# Tuning an antibody Fv against a bacterial carbohydrate-binding protein

The target is a carbohydrate-binding protein from a Bacillota bacterium, or possibly one domain of it. The site spans several strands and loops, mixing aromatic rings with acidic side chains and exposed backbone.

Target sequence: MFKNGVLTPDMVSQGEPVTVEYDGLLSRCGADHIYLHYGFDGWHDSRTIPMSHRPVAGYMATVVADGSEEVNFCFKDSANNWDNNSGWNWNCKIK

Starting Fv: VH: EVQLVESGGGLVQPGGSLRLSCAASGFSISDSNIHWVRQAPGKGLEWVAYINAFLDITSYADSVKGRFTISADTSKNTAYLQMNSLRAEDTAVYYCARAYGPPVDYYGGDFEYWGQGTLVTVSS VL: DIQMTQSPSSLSASVGDRVTITCRASQSIGNKLAWYQQKPGKAPKLLIYSASRLESGVPSRFSGSRSGTDFTLTISSLQPEDFATYYCQQRVKNSPRTFGQGTKVEIK

Predicted structure:
């Protein structure tokens, strides 16, 4: 699903990879480095990882769906600016 | 290590005021959602209010709205609950708690850390 | 507001018993349900999140399940340290968090 510059699956099976693609606010404002901040089932076991940049494909990262309900995520740059989807953040459901 | 320590409880007459403090250590309150949860003697838990200092967002239960004000002083790493126009039904142990989640998620997850509580007694 | 109706209010049980506590939401909350344990004079402690996920450090004798708006906390073999009061709590987005009224588990 594409929402506010983010592309992810709507739903994934537990233990399956989730690829997150990003071309949102931080990318459009010219951030040099973008990081995925993610956690599970209400931000449990949260982590921040660097996203890979491809000139044509935008930013991407792949994580394992190690939760039971959802992957929660948002983005940040190296200057501590955040993209939180205007406060809503994003999630990918886990079945 | 993460800790939350409440203080400022005590005995107060109806219509009076108290300010509770929630001193945090091991993390920055500017990176967290801080909640107040209360428990009347012998009763269950009731959510009271929260603050997200990063987003400058607060929210209150209907039972305290207009009487209580939650705030934070990030330089002291402390959240506060100013309680005005106190009533007998406000008598409770008041806990502060930190919810899971990044500073930019103002709803947060479940409460991962709790303080020890501070007792407020409203009695004539 | 979403009401959480918890039953029973109290129960008596012996060490080794299987204990079941239920919580019903007044409307659909998905899996946004947690269980907390509280011992006398102590703050609550998170046991179960997302209806069925065990918090780190919680013994495996605790489990949670969901059927629609009905949620269950089960202790498969009650231990002396499990005598406490248990609360369910919902955290549906855009709703004030609400707790069940509690279930006190006492030694028989």
């Amino acid at each position: 699903m594409f929402k506010n510059g983010v592309l992810t699956p709507d739903m994934v099976s537990q233990g399956e990879p989730v690829t997150v693609e990003y071309d949102g606010l931080l990318s459009r404002c010219g951030a040099d480095h973008i990081y995925l901040h993610y956690g599970f089932d209400g931000w449990h076991d949260s982590r921040t990882i660097p996203m890979s940049h491809r000139p044509v494909a935008g930013y991407m990262a792949t994580v394992v769906a190690d939760g039971s309900e959802e992957v929660n995520f948002c983005f940040k740059d190296s200057a501590n600016n955040w993209d939180n989807n205007s406060g809503w953040n994003w999630n990918c459901k886990i079945k | 290590e993460v800790q939350l320590v409440e203080s400022g409880g005590g005995l107060v007459q109806p219509g009076g005021s108290l300010r509770l403090s929630c001193a945090a250590s091991g993390f920055s309150i500017s990176d967290s959602n801080i909640h107040w949860v209360r428990q009347a003697p012998g009763k269950g838990l009731e959510w009271v209010a929260y603050i997200n200092a990063f987003l400058d967002i607060t929210s209150y239960a209907d039972s305290v709205k207009g009487r209580f004000t939650i705030s934070a002083d990030t330089s002291k790493n402390t959240a506060y609950l100013q309680m005005n126009s106190l009533r007998a039904e406000d008598t409770a142990v008041y806990y502060c708690a930190r919810a899971y989640g990044p500073p930019v998620d103002y709803y947060g997850g479940d409460f991962e850390y709790w303080g020890q509580g501070t007792l407020v007694t409203v009695s004539s | 507001d979403i009401q959480m109706t918890q039953s029973p209010s109290s129960l008596s049980a012996s060490v080794g018993d299987r204990v079941t506590i239920t919580c019903r939401a007044s409307q659909s909350i998905g899996n946004k349900l947690a269980w907390y344990q509280q011992k006398p004079g102590k703050a609550p402690k998170l046991l179960i999140y997302s209806a069925s996920r065990l918090e780190s450090g919680v013994p495996s004798r605790f489990s949670g399940s969901r059927s629609g708006t009905d949620f269950t906390l089960t202790i498969s073999s009650l231990q002396p340290e499990d005598f406490a009061t248990y609360y369910c709590q919902q955290r549906v987005k855009n709703s004030p968090r609400t707790f069940g009224q509690g279930t006190k588990v006492e030694i028989k």

Binder residues carry H: for the heavy chain or L: for the light chain, and unprefixed residues belong to the target. Numbering runs sequentially along each chain, without an antibody scheme. All structures and outcomes are model predictions, so experiments might disagree.

In the starting model, our first lead, CDR-H3 lies across target His37, Trp43 and Trp82, while the light chain faces Asp41, Glu69 and Glu70.

## Design 1: H:Y100F and H:P102D

The binder bearing H:Y100F and H:P102D is predicted to hold the target far less well than the current lead. In the lead, H:Tyr100 rests against Trp43 and His44, and H:Pro102 nestles among His37, Trp43 and Trp82. The variant cannot be placed reliably. Burying a charge among rings is a plausible cost, but the swaps are not separated.

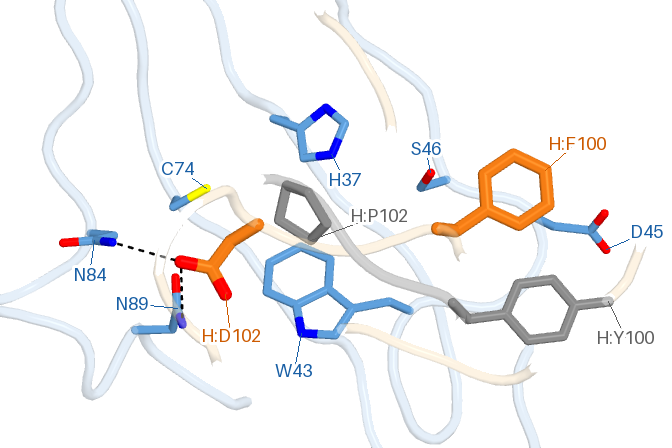
H:P102D and H:Y100F near target His37 and Trp43, with old side chains gray, new ones orange and target residues blue. Here and below, any dashes link polar atoms that lie close in one sampled model; the text follows the consensus of the predictions, so the two can differ.

## Design 2: H:Y100K and H:V104H

For the variant with H:Y100K and H:V104H, the prediction is weaker binding. H:Lys100 still reaches His44 but loses Trp43. H:His104 keeps the valine's Trp82 contact and backbone hydrogen bond to Asn84, yet no longer packs against that asparagine. Elsewhere, H:Tyr106 gains contacts while H:Phe54 leaves Trp82. Either swap could be responsible.

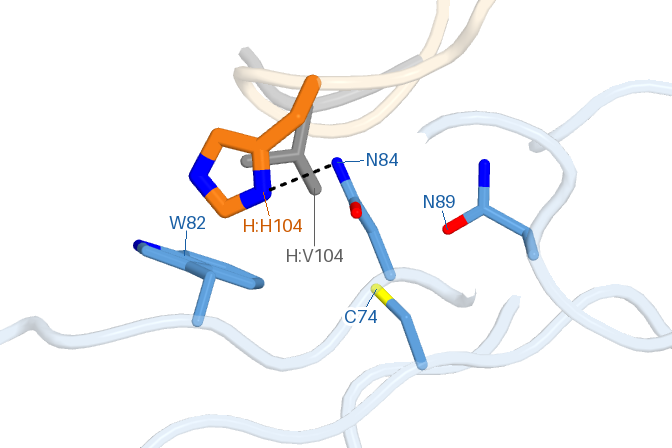
H:V104H beside target Trp82 and Asn84.

## Design 3: L:K93R

Here L:K93R is examined, and modelled binding is essentially unaffected. In CDR-L3, the lysine lies against Trp88 and hydrogen-bonds to its backbone. Arginine does the same and also reaches the Gly87 backbone. The extra bond brings no evident advantage, so the lead stands.

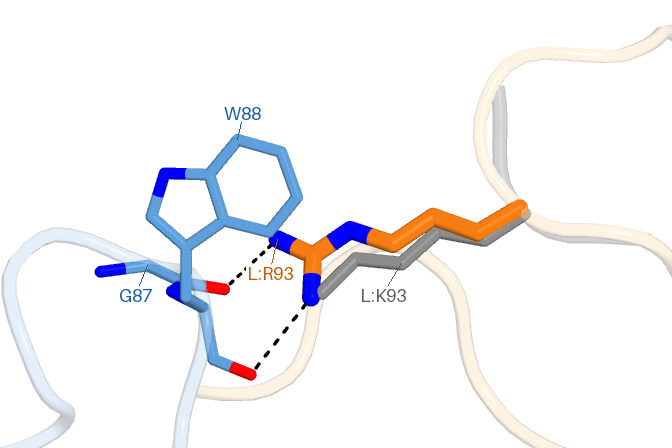
L:K93R beside target Gly87 and Trp88.

## Design 4: H:P102I and L:R53N

The binder bearing H:P102I and L:R53N is expected to bind much more weakly than the current lead. Branched isoleucine replaces the compact proline, and CDR-L2 loses an arginine that pairs with Asp41 and hydrogen-bonds to the Asp66 backbone. Neutral asparagine cannot form that salt bridge, but without a trustworthy model of the complex, the cause stays open.

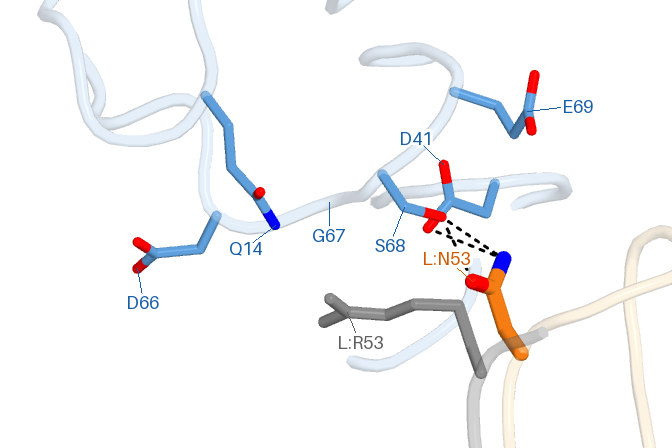
L:R53N near target Asp41, Asp66, Gly67 and Ser68.

## Design 5: H:G101K and L:K32D

With H:G101K and L:K32D, the computed result is far weaker binding. H:Gly101 only grazes Trp43, whereas L:Lys32 in CDR-L1 forms salt bridges with Glu69 and Glu70. No dependable arrangement emerges for the variant. Aspartate would probably repel the glutamates, and lysine may also disturb the heavy-chain loop.

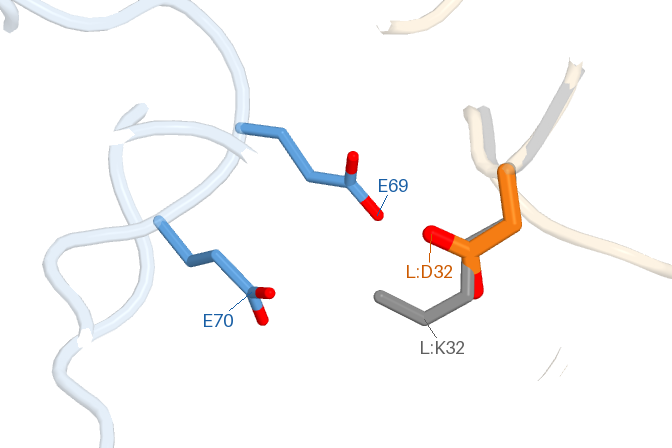
L:K32D near target Glu69 and Glu70, with the variant laid onto the earlier design's pose.

## Design 6: H:P102H and H:D105Y

Here H:P102H and H:D105Y are examined, and predicted binding is greatly diminished. Both original residues touch Trp43, and H:Asp105 also hydrogen-bonds to it. Larger rings may crowd this tryptophan, although the variant's placement is too uncertain to show it.

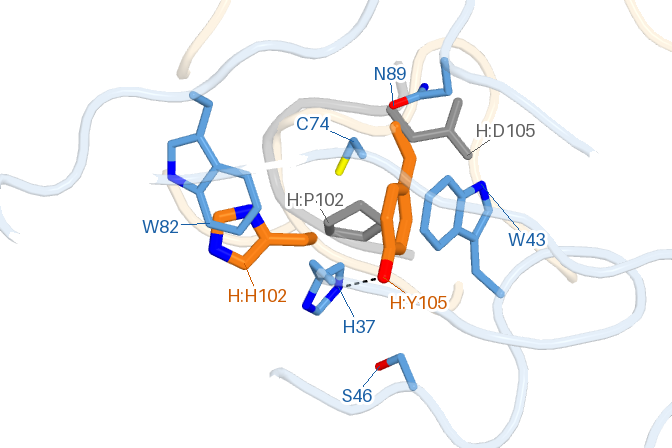
H:P102H and H:D105Y near target His37, Trp43 and Trp82.

## Design 7: H:Y100S and H:P102S

The binder bearing H:Y100S and H:P102S is predicted to grip the target far less well than the current lead. Small polar serines replace the rings that meet His37, Trp43, His44 and Trp82. The new contacts cannot be assigned with confidence, but lost packing surface is a reasonable inference.

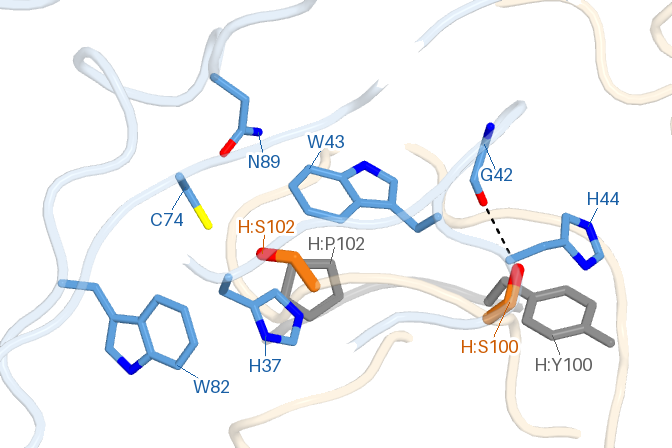
H:P102S and H:Y100S near target His37, Trp43, His44 and Trp82.

## Design 8: H:P102E

For the H:P102E variant, the prediction is much weaker binding. This swap alone leaves the Fv without a reliable position on the target. Acidic, branched, aromatic and small replacements have now all accompanied large losses. Proline probably supplies both a close fit among the rings and a constrained backbone, though only glutamate is tested by itself.

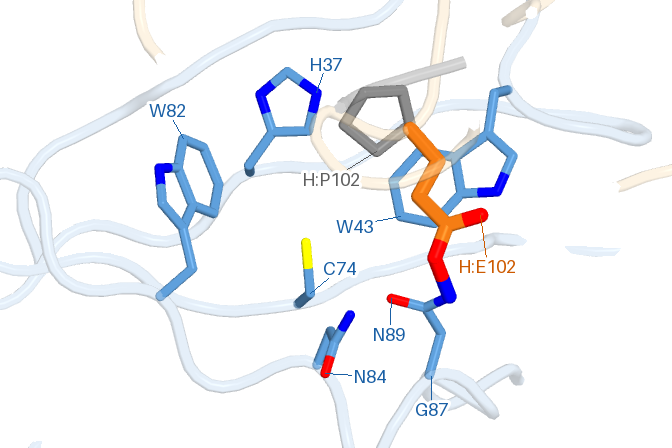
H:P102E among target His37, Trp43, Cys74 and Trp82.

## Design 9: H:V104G

Here H:V104G is examined, and modelled binding is enhanced. Valine's packing against Trp82 and Asn84 disappears, and the backbone hydrogen bond moves from Asn84 to Asn89. H:Pro102 now reaches Cys74, H:Leu55 meets Gly87, and H:Tyr106 bonds backbone to backbone with Gly87, although L:Lys93 loses its bond to Trp88. Small, flexible glycine seems to let CDR-H3 settle more closely. This design becomes the current lead.

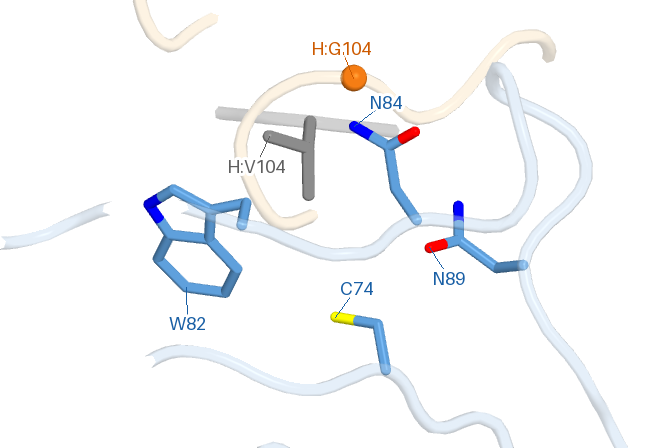
H:V104G near target Trp82, Asn84 and Asn89.

## Design 10: H:Y106R and L:K93R

The binder bearing H:Y106R and L:K93R is expected to hold the target better than the current lead. H:Arg106 preserves the tyrosine's contacts with Gly87 and Trp88 and adds a hydrogen bond to the Ser86 backbone. L:Arg93 forms a salt bridge with Glu70, where the lead's lysine has no lasting contact. Arginine's long, positive side chain suits both carbonyls and carboxylates, so either swap may contribute. Both are carried forward.

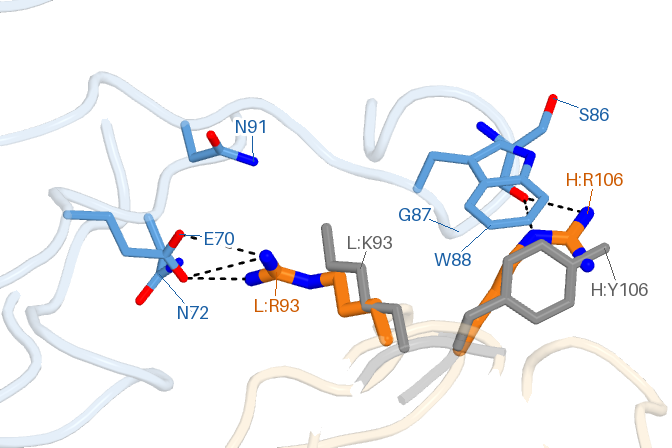
H:Y106R and L:K93R near target Glu70, Ser86, Gly87 and Trp88.

## Design 11: H:G109S

With H:G109S, computed binding stays about the same. Glycine just brushes Gly42, while serine sits against it and hydrogen-bonds to its backbone. However, H:Leu55 leaves Gly87 and L:Arg93 loses its salt bridge with Glu70. Gains and losses may cancel, and the swap is not kept.

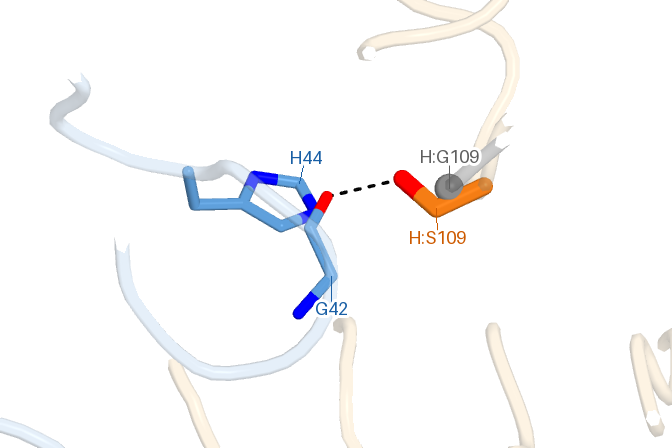
H:G109S beside target Gly42 and His44.

## Design 12: H:Y100F and H:G104R

Here H:Y100F and H:G104R are examined, and predicted binding falls sharply. Phenylalanine retains the packing against Trp43 and His44. H:Arg104 loses the backbone bond to Asn89 and only skims Asn84 and Gly87, while H:Asp105 loses its hydrogen bond to Trp43. A bulky residue may unseat the loop, but the missing tyrosine hydroxyl could matter too.

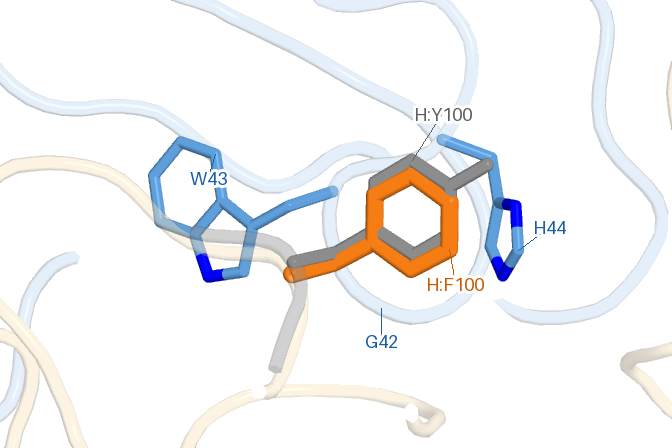
H:Y100F beside target Gly42, Trp43 and His44.

## Design 13: H:Y100F and H:G109M

The binder bearing H:Y100F and H:G109M is modelled as binding far less well than the current lead. Phenylalanine again keeps the ring contacts, and methionine rests on Gly42. H:Pro103 gains a backbone bond to Asn84, but H:Asp105 stops packing against Trp43 and H:Leu55 leaves Gly87. These modest shifts do not readily explain so large a loss.

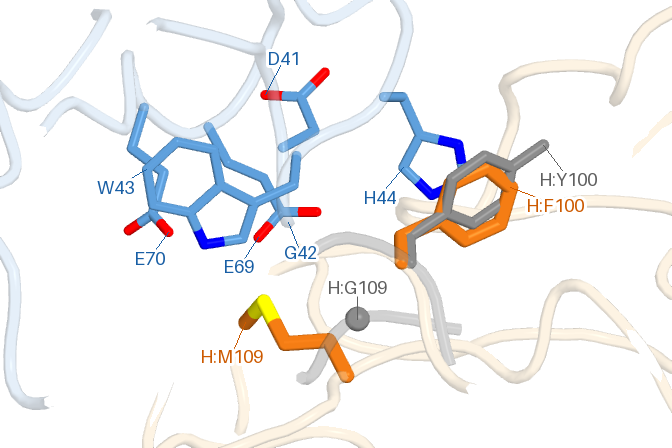
H:Y100F and H:G109M near target Gly42, Trp43 and His44.

## Design 14: H:D105T and L:R93V

For the variant with H:D105T and L:R93V, the prediction is little change in binding. Threonine keeps the aspartate's hydrogen bond to Asn89 but gives up Trp43, and valine forfeits the Glu70 salt bridge. New hydrogen bonds from the H:Pro103 backbone to Asn84 and from L:Glu55 to His44 may compensate. The current lead stays.

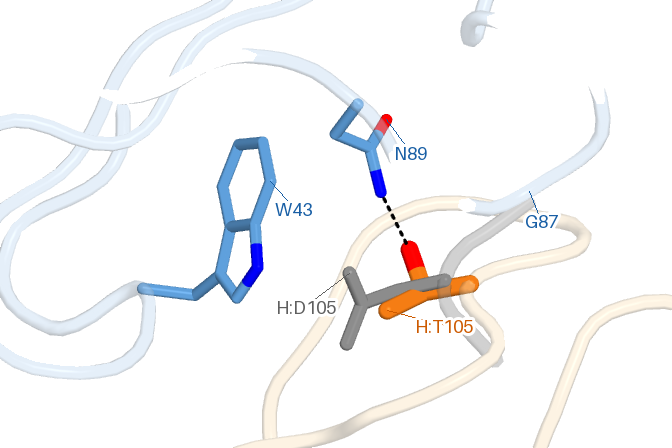
H:D105T near target Trp43, Gly87 and Asn89.

## Design 15: H:S28T and H:Y107F

Here H:S28T and H:Y107F are examined, and computed binding is enhanced. The first adds a methyl group in CDR-H1, and the second removes a hydroxyl in CDR-H3. Neither position touches the target consistently before or after, so the contacts do not explain the gain. Both swaps pass into the new lead.

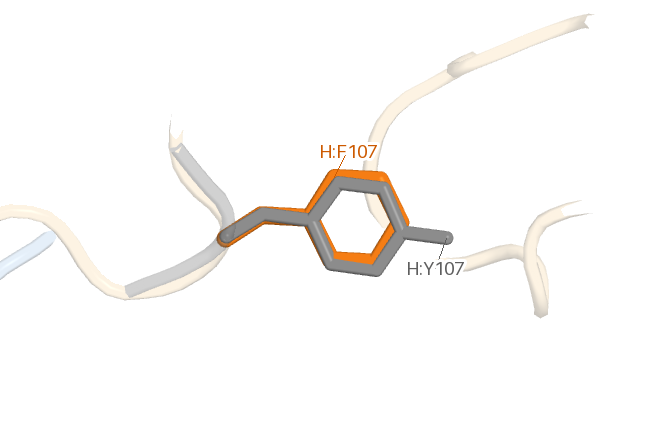
H:Y107F, with no target residue close enough to be drawn.

## Design 16: L:Y49N and L:R91Q

The binder bearing L:Y49N and L:R91Q is predicted to bind much more weakly than the current lead. Framework residue L:Tyr49 covers Asp41 and His44, whereas asparagine reaches only His44. In CDR-L3, L:Arg91 bonds to the Asp41 backbone and pairs with Glu69, and glutamine does neither. L:Lys32 also loses its bridge to Glu69. Despite new polar contacts with Ser68 and Asp45, the pair appears to loosen the hold on the acidic patch.

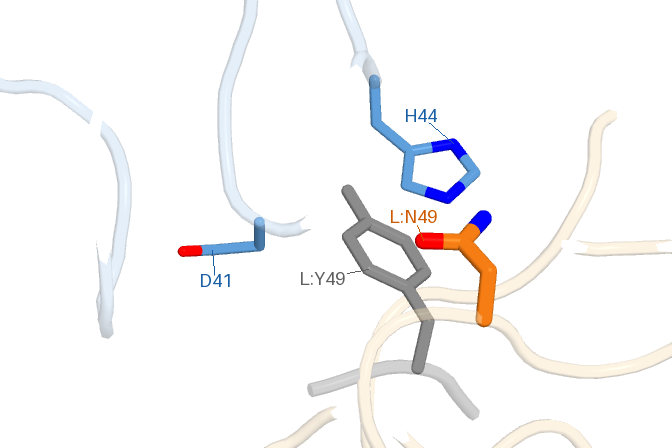
L:Y49N beside target Asp41 and His44.

## Design 17: H:Y100G

With H:Y100G, the expected result is far weaker binding. Removing the ring leaves only a glancing contact with Trp43 and none with His44. Although H:Pro103 gains a backbone bond to Asn84, H:Phe54 leaves Trp82 and H:Gly104 loses its bond to Asn89. The tyrosine therefore seems to position the loop as well as provide packing. The swap is not kept.

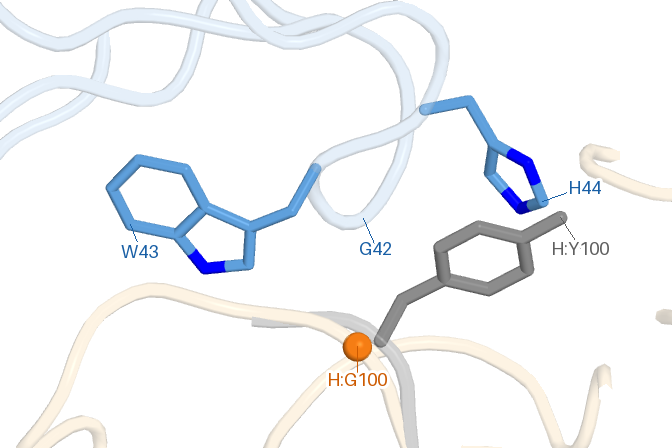
H:Y100G beside target Gly42, Trp43 and His44.

## The final design

The best design overall is design 15, which carries H:S28T, H:V104G, H:Y106R, H:Y107F and L:K93R. Its interface is confidently modelled, and it is predicted to bind far better than the starting Fv.

Final sequence: VH: EVQLVESGGGLVQPGGSLRLSCAASGFTISDSNIHWVRQAPGKGLEWVAYINAFLDITSYADSVKGRFTISADTSKNTAYLQMNSLRAEDTAVYYCARAYGPPGDRFGGDFEYWGQGTLVTVSS VL: DIQMTQSPSSLSASVGDRVTITCRASQSIGNKLAWYQQKPGKAPKLLIYSASRLESGVPSRFSGSRSGTDFTLTISSLQPEDFATYYCQQRVRNSPRTFGQGTKVEIK

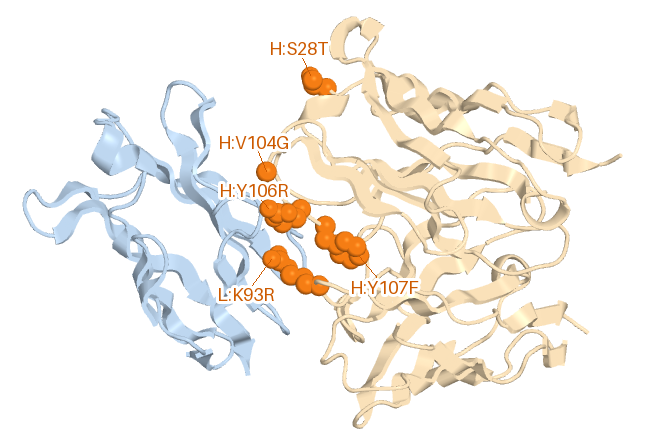
The whole final complex, with the target pale blue, the binder pale orange and side chains that differ from the start as orange spheres.

## What this target wants from a binder

On the aromatic surface, the predictions favor H:Pro102 among His37, Trp43, Cys74 and Trp82, and H:Tyr100 against Trp43 and His44. Every design that alters either fares worse. Even phenylalanine is a doubtful substitute for the tyrosine, though it is never tested alone.

Along the target loop from Asn84 to Asn89, they favor tiny H:Gly104, a hydrogen-bonding side chain such as H:Asp105, and H:Arg106 lying along Gly87 and Trp88. The gain with H:Arg106 is shared with L:Arg93, just as H:Thr28 and H:Phe107 are supported only as a pair. There is some latitude, since H:D105T with L:R93V is tolerated, as is H:G109S.

Opposite Asp41, Glu69 and Glu70, they favor the positive charges of L:Lys32, L:Arg53 and L:Arg91, with the ring of L:Tyr49 alongside, although this evidence comes from paired swaps. On these predictions, avoid neutralizing or reversing those charges, adding bulk in place of H:Gly104 and, above all, replacing H:Tyr100 or H:Pro102.